The binder covers a mostly helical surface of bacterial ferritin, an iron-storage protein. Two target helices and their connecting loop offer a nonpolar patch bordered by charged and polar side chains.

Target sequence: MASEAMIKKLNSQLNKEFFSSNLYLQMCAWCSHNGLEGAAAFLKTHAAEEKMHMDKFFTFIDELGGLPIIGKLEAPGTEYKNISDMMDQILAHEKFITKSIHELADAAWEERDHAVYNFLQWFISEQHEEETLFRSLIDKLKLVGADNKQGLFLIDRELGQMAAAEAAAPAE

Starting binder, a three-helix minibinder: MTEAERMKEEALAFLREQVGDPEVAAKFAAVIHAMAAGDDEDPTAELSAAELALFEELMSRFFKQYDEEQKRRRRRRR

This is the structural model for those sequences.
Amino acid sequence: MASEAMIKKLNSQLNKEFFSSNLYLQMCAWCSHNGLEGAAAFLKTHAAEEKMHMDKFFTFIDELGGLPIIGKLEAPGTEYKNISDMMDQILAHEKFITKSIHELADAAWEERDHAVYNFLQWFISEQHEEETLFRSLIDKLKLVGADNKQGLFLIDRELGQMAAAEAAAPAE
Amino acid sequence: MTEAERMKEEALAFLREQVGDPEVAAKFAAVIHAMAAGDDEDPTAELSAAELALFEELMSRFFKQYDEEQKRRRRRRR
Repeated sequence: MASEAMIKKLNSQLNKEFFSSNLYLQMCAWCSHNGLEGAAAFLKTHAAEEKMHMDKFFTFIDELGGLPIIGKLEAPGTEYKNISDMMDQILAHEKFITKSIHELADAAWEERDHAVYNFLQWFISEQHEEETLFRSLIDKLKLVGADNKQGLFLIDRELGQMAAAEAAAPAE
Repeated sequence: MTEAERMKEEALAFLREQVGDPEVAAKFAAVIHAMAAGDDEDPTAELSAAELALFEELMSRFFKQYDEEQKRRRRRRR
């Protein structure tokens, strides 16, 4: 049975995941406004994935007998210099989320809360994949450049193809 | 060597393997060097329409191959 302190920490993380969803949706809007429809599709899909991360915390807190609480969410930033700047900000945000997940896992370990610790392992693995994904995108942007039309086209198409592949994947 | 520099070297190798015409392969290599250097706003200007379409297709294939290899390397280390 999770402690009140643990439930409070889980709720804090729930709201960080919810903010991540809002952040990526705002970035989707920026990309679409700037003619980067592949990037917009990718970020819209990724915003939905972050909402699913929030839903996992929500369901888990409820299963523990705690009350899931939607708190105050800060508005995401609305201005970006370019897609390269945006990807840098995404990676920084994902690193912040990773650190937060690891601190939560440490807290579960210190309390000998095996159920919470086990639940968090999915997120530890997921954050590794998130950071790898955005690191790879940043490296692709360094390869083809964000300051030329063809480089932007290649990246935008790549992101659109990632979004399309995810939409076509079987539900599992 | 940075991950970006390794990706560049792998992209150059991939393009060399996929393009049989050495003049076209040299053009594509020059494009990659110009893109990575970031000092040319139109690095594909010297490509014909057919060459540009091929370059774009090959880069898309390269990105997918690169991502899949990175996933396999990480999974084997776990």

All structures and effects on binding here are a model's predictions, not measurements. Each mutant is compared with the parent, the best design so far. Substitutions are always in the binder.

## Mutant 1

Binder E10, in helix 1, has no steady target contact. Should we worry that E to M at position 10 might wreck binding?

Result: No, it is predicted to enhance it, and this mutant becomes the parent. M10 makes no steady contact either, but binder F62, F63 and Y66 gain packing on target L143, L154 and S136 respectively, while binder A4 leaves target K142. The benefit is probably indirect, perhaps from how the helices settle.

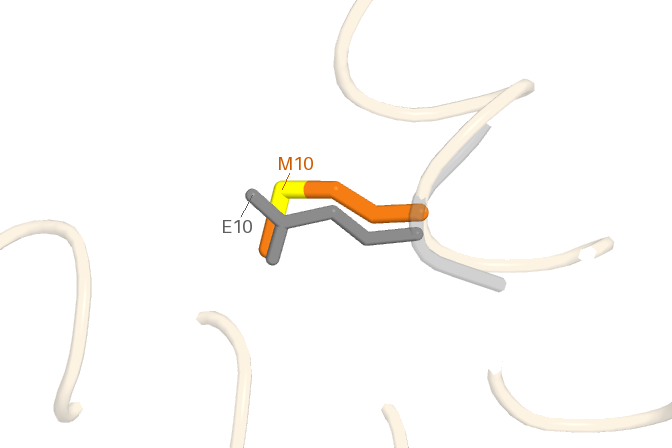
E to M at position 10, with no target residue near enough to draw; close-ups show old side chains gray, new ones orange and target residues blue. Here and below, any dashes link polar atoms that lie close in one sampled model; the description keeps to bonds found in a majority of the models.

## Mutant 2

Binder A36, in helix 2, makes a backbone-to-backbone hydrogen bond with target L143. Suppose A to Q at position 36 were present. Would binding be poorer?

Result: No, it is modelled as about equal, so the parent stays. Q36 packs on target L143 and hydrogen-bonds to the backbone of K142 and L143. Binder K8 loses L143, possibly offsetting the gain.

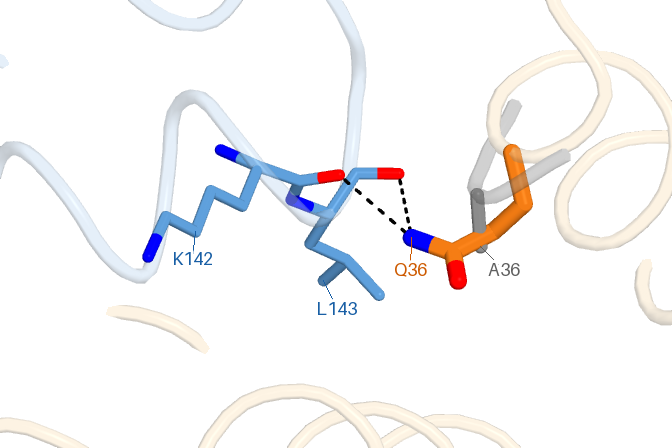
A to Q at position 36, with target K142 and L143.

## Mutant 3

Binder E3 lies near the like-charged target D139, and A11 packs on target L143. Binder E41 grazes target N148 and K149, and E57 grazes R157. What would you expect from E to F at position 3, A to D at 11, E to H at 41 and E to Y at 57?

Result: Expect much weaker binding, with no reliable pose predicted. Placing aspartate against a leucine may be costly, but no substitution is isolated.

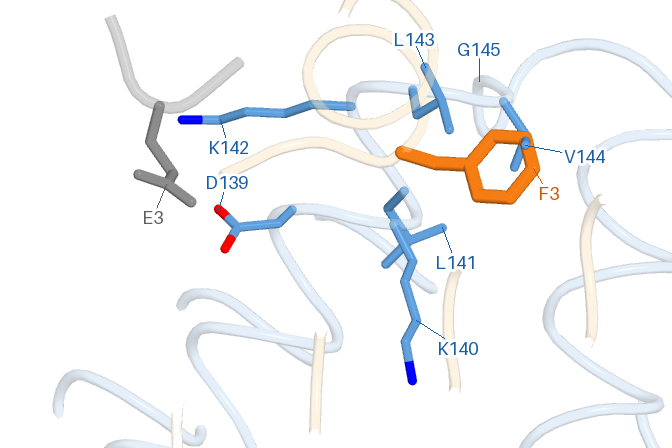
E to F at position 3, overlaid on the parent's pose, with target D139 through G145.

## Mutant 4

Binder F63, in helix 3, packs on target K140, L154, I155 and E158. True or false: F to P at position 63 would favor binding.

Result: False; predicted binding is far worse, and the model cannot place the binder with confidence. Proline removes the aromatic ring and lacks the backbone NH a helix needs, so both packing and helix shape probably suffer.

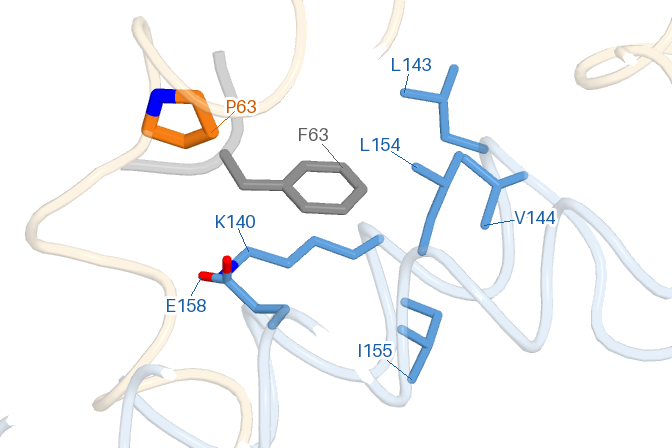
F to P at position 63, overlaid on the parent's pose, with target K140, L154, I155 and E158.

## Mutant 5

Besides E3 near target D139 and F63 against the nonpolar patch, the binder has D67 salt-bridging target K140 and R78 packing on target H128. Could E to T at position 3, F to Y at 63, D to T at 67 and R to K at 78 wreck binding?

Result: Yes, binding is predicted to worsen greatly, with no dependable pose. A buried hydroxyl or the removed salt bridge could each contribute.

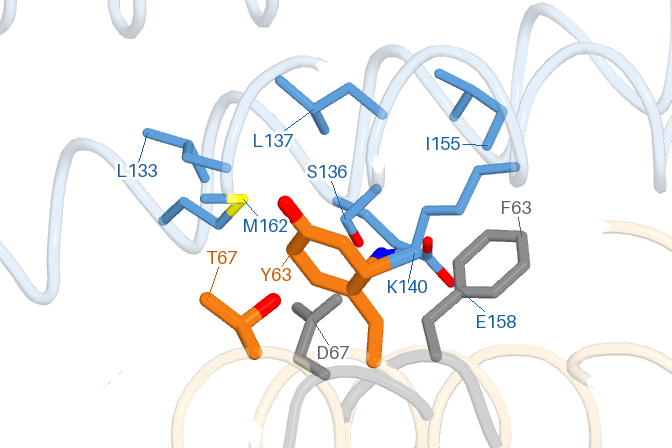
F to Y at position 63 and D to T at 67, with target S136, K140, I155 and E158.

## Mutant 6

Binder E57, in helix 3, only brushes target R157. Would E to W at position 57 make a poorer binder?

Result: Yes, a far poorer one in the model. W57 finds no steady contact. Binder F63 loses target L154 while M35 gains it, and binder E56 trades its backbone hydrogen bond with target R157 for a salt bridge. These shifts do not readily explain so large a drop.

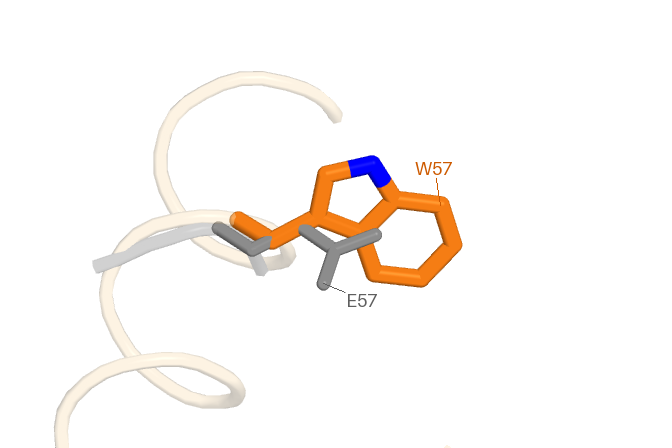
E to W at position 57, with no target residue near enough to draw.

## Mutant 7

Binder P43, in a loop, packs on target N148, while binder E57, F63 and R78 meet target R157, the patch and H128. What would you expect from P to G at position 43, E to Q at 57, F to W at 63 and R to Q at 78?

Result: Expect far weaker binding; no convincing pose is computed. Tryptophan may crowd the patch and glycine may loosen the loop, but their effects cannot be separated.

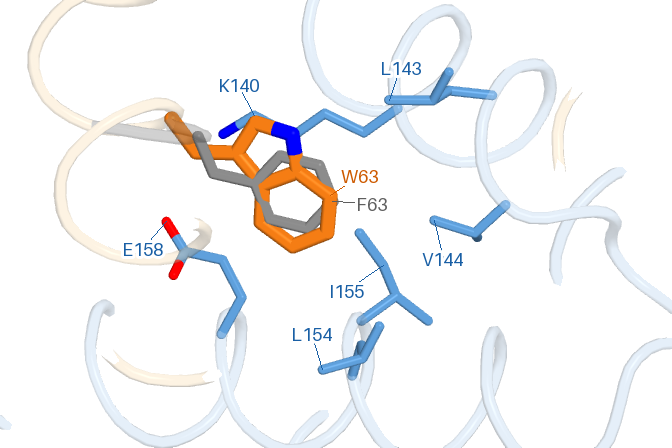
F to W at position 63, with target K140, L143, L154 and E158.

## Mutant 8

Binder E57 sits at the fringe of target R157. True or false: E to D at position 57 would favor binding.

Result: False; predicted binding is about unchanged, and the parent stays. D57 brushes target R157 too. Keeping a modest, acidic side chain may be why this is tolerated where tryptophan is not.

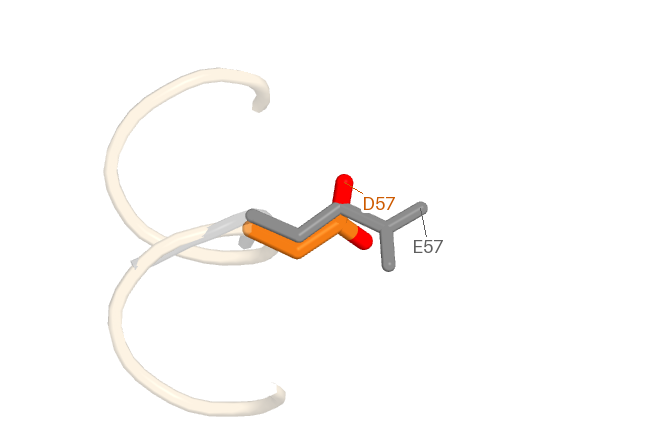
E to D at position 57, with no target residue near enough to draw.

## Mutant 9

Binder E3 and R74 lie near like charges, target D139 and R135; R74 also contacts target H128 and T132. Binder E41 grazes the target loop, and E56 meets target F153, L154 and R157. Should we worry about E to R at position 3, E to S at 41, E to Q at 56 and R to Q at 74?

Result: No, binding is predicted to improve, and this becomes the parent. R3 salt-bridges target D139 and packs on R135 despite their shared charge. Q56 adds a hydrogen bond to target Q150, Q74 keeps only H128, and S41 stays marginal. Better charge matching plausibly helps, though the credit belongs to the set.

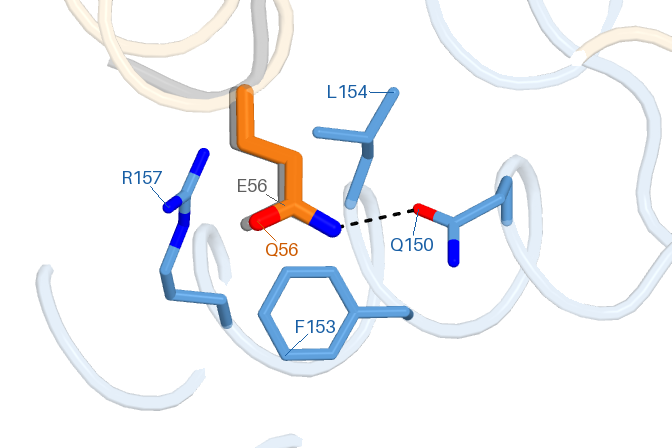
E to Q at position 56, with target Q150, F153, L154 and R157.

## Mutant 10

Binder D40 grazes target N148, while binder L52, F62 and F63 pack on target Q150, L143 and the patch. Suppose we make D to E at position 40, L to I at 52, F to M at 62 and F to L at 63. Would binding be poorer?

Result: Yes, much poorer by prediction. I52 and M62 hardly reach their partners, L63 keeps only target K140, and E40 meets the like-charged target D147. These conservative substitutions seem to thin the packing collectively.

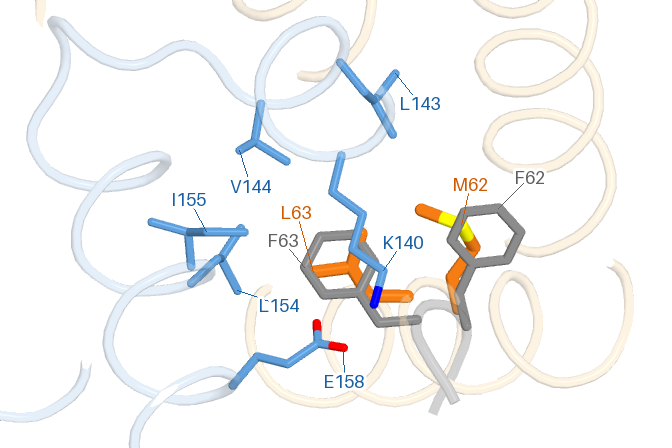
F to L at position 63 and F to M at 62, with target K140, L143 and L154.

## Mutant 11

Binder M35, in helix 2, packs on target V144 and Q150. What would you expect from M to V at position 35?

Result: Expect far weaker binding, according to the model. V35 keeps target V144 but loses Q150, and the backbone bond from binder A36 to target L143 disappears. Valine's short, branched shape probably fits poorly.

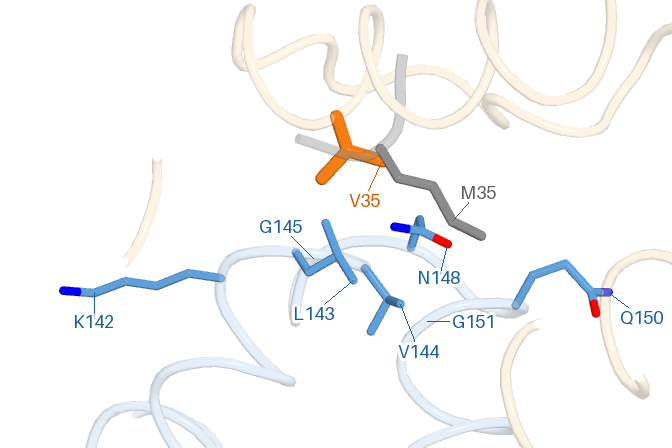
M to V at position 35, with target L143, V144 and Q150.

## Mutant 12

Binder I32 grazes target L143, near the loop-side contacts of binder M35 and A36, and F63 covers the patch. True or false: I to T at position 32, M to F at 35, A to I at 36 and F to L at 63 would favor binding.

Result: False; they are predicted to disfavor it strongly. F35 keeps target V144 and Q150 and adds N148, but I36 loses the backbone bond and L63 retains only target K140. The losses presumably dominate, leaving F35's own effect unknown.

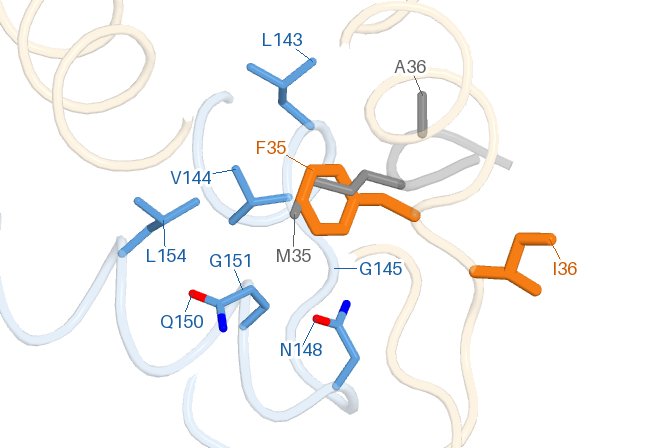
M to F at position 35 and A to I at 36, with target L143, V144, N148 and Q150.

## Mutant 13

Binder R3 pairs with target D139, while binder M59, F62 and F63 cover target L154 and L143. Might R to Q at position 3, M to R at 59, F to W at 62 and F to P at 63 wreck binding?

Result: Yes, predicted binding falls sharply, with no trustworthy pose. Proline alone does this in the earlier parent, so little is learned about the others.

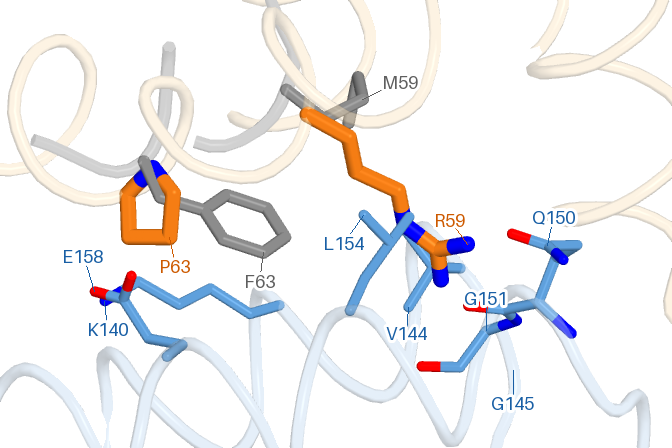
F to P at position 63 and M to R at 59, overlaid on the parent's pose, with target K140, V144, L154 and E158.

## Mutant 14

Binder M7 packs on target D139, K140 and L143. Beyond F63, binder Y66 and D67 engage target S136, D139 and K140. Would M to A at position 7, F to V at 63, Y to D at 66 and D to E at 67 make a poorer binder?

Result: Yes, far poorer in the model, which finds no secure pose. Shrinking several large side chains and putting an acid near target D139 may both matter.

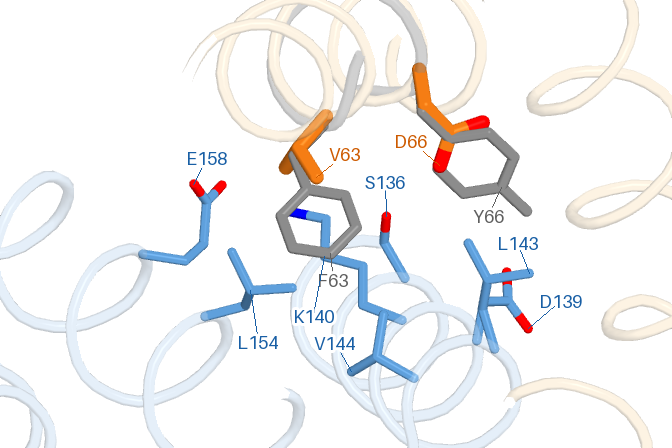
F to V at position 63 and Y to D at 66, overlaid on the parent's pose, with target S136, D139, K140 and L154.

## Mutant 15

Binder F63 spans target K140, L154, I155 and E158. What would you expect from F to A at position 63?

Result: Expect weaker binding, though the predicted drop is smaller than with proline. A63 touches only target K140, and binder S60 loses its hydrogen bond to target Q161. Alanine likely preserves the helix but leaves the ring's space unfilled.

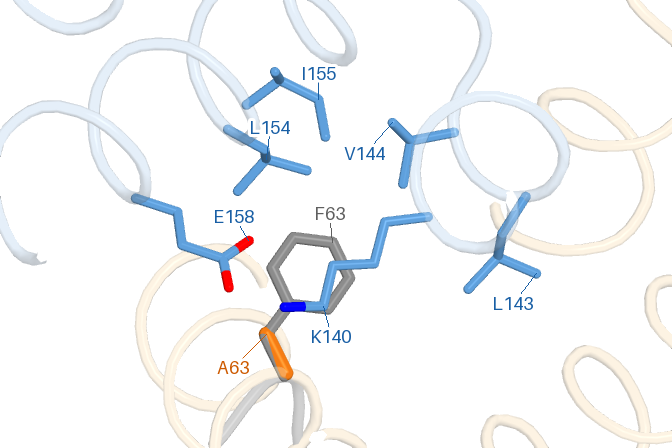
F to A at position 63, with target K140, L154, I155 and E158.

## Mutant 16

Binder Q56 packs on target F153 and L154, hydrogen-bonds to Q150 and has a backbone hydrogen bond to R157. True or false: Q to K at position 56 would favor binding.

Result: False; modelled binding is about the same, so the parent stays. K56 keeps all these contacts, suggesting that a long side chain with a polar tip suffices.

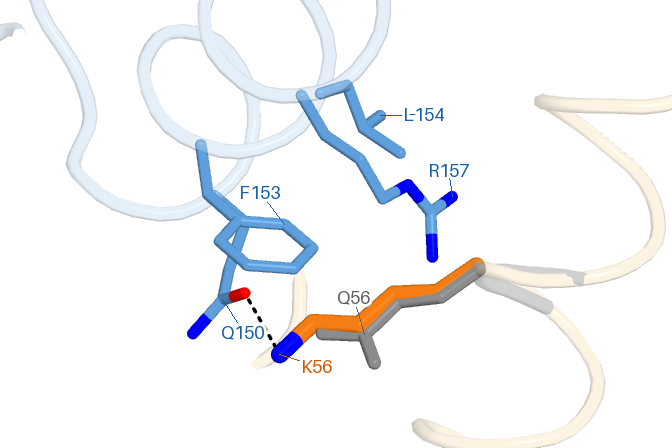
Q to K at position 56, with target Q150, F153, L154 and R157.

## Mutant 17

Binder M35 rests on target V144 and Q150. Should we worry about M to E at position 35?

Result: Yes, binding is predicted to worsen greatly. E35 loses both partners and merely skims target K142, L143 and G145, while binder F63 loses target L154. A charge is probably unwelcome against this nonpolar spot.

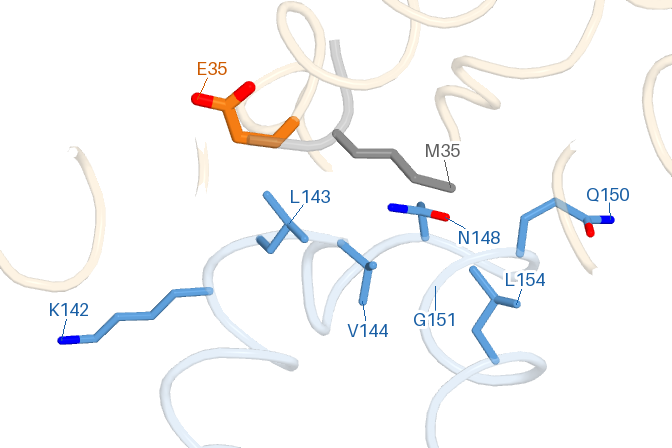
M to E at position 35, with target K142, L143, V144 and Q150.

## Mutant 18

Again binder M35 starts against target V144 and Q150. Suppose M to I at position 35 were present. Would binding be poorer?

Result: Yes, predicted binding is poorer, though less so than with valine. I35 likewise loses target Q150, and binder A36 loses its backbone bond. Isoleucine's extra carbon may help, but it seems unable to match methionine's flexible reach.

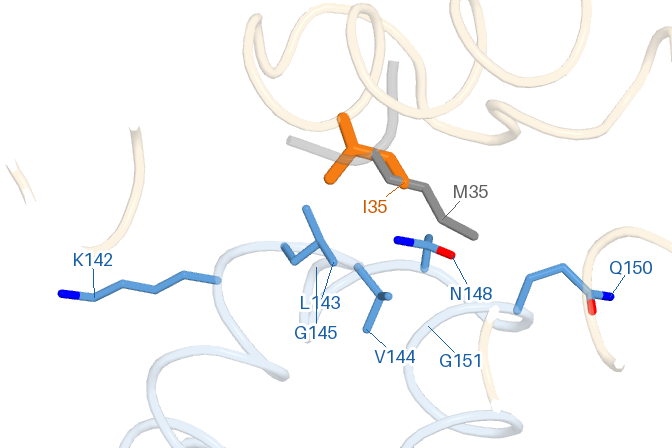
M to I at position 35, with target L143, V144 and Q150.

## What this target wants

The best design is mutant 9, carrying M10, R3, S41, Q56 and Q74. Its interface is confidently modelled, and it is predicted to bind far better than the start.

Final binder: MTRAERMKEMALAFLREQVGDPEVAAKFAAVIHAMAAGDDSDPTAELSAAELALFQELMSRFFKQYDEEQKRRQRRRR

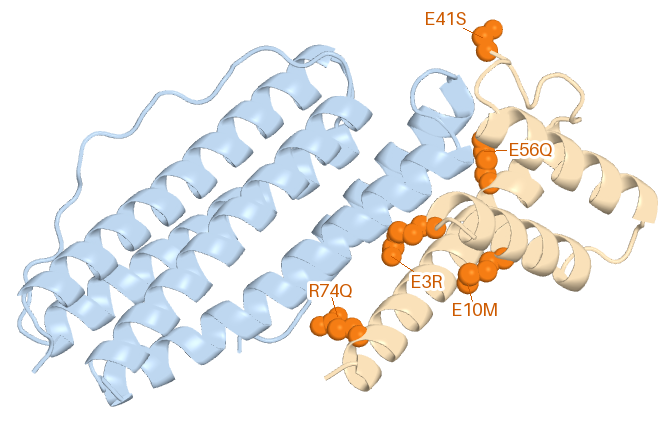
The final complex, target pale blue and binder pale orange, with side chains that differ from the start as orange spheres.

The predictions favor a well-filled nonpolar center: binder F63 against target K140, L154, I155 and E158, and a long, unbranched M35 reaching target V144 and Q150. Binder M7, A11, M59 and F62 add packing around target L143 and L154, though none is tested alone. Away from the contacts, methionine is favored over glutamate at position 10.

At the rim, the favored design pairs binder R3 with target D139 and binder D67 with target K140, with hydrogen bonds from binder S60, Y66 and the A36 backbone. Position 56 accepts glutamine or lysine, 36 alanine or glutamine, and 57 either acid.

The predictions argue against proline or alanine at 63, valine, isoleucine or glutamate at 35, and tryptophan at 57. Every other replacement of F63 also fares badly, but only in combination with further substitutions.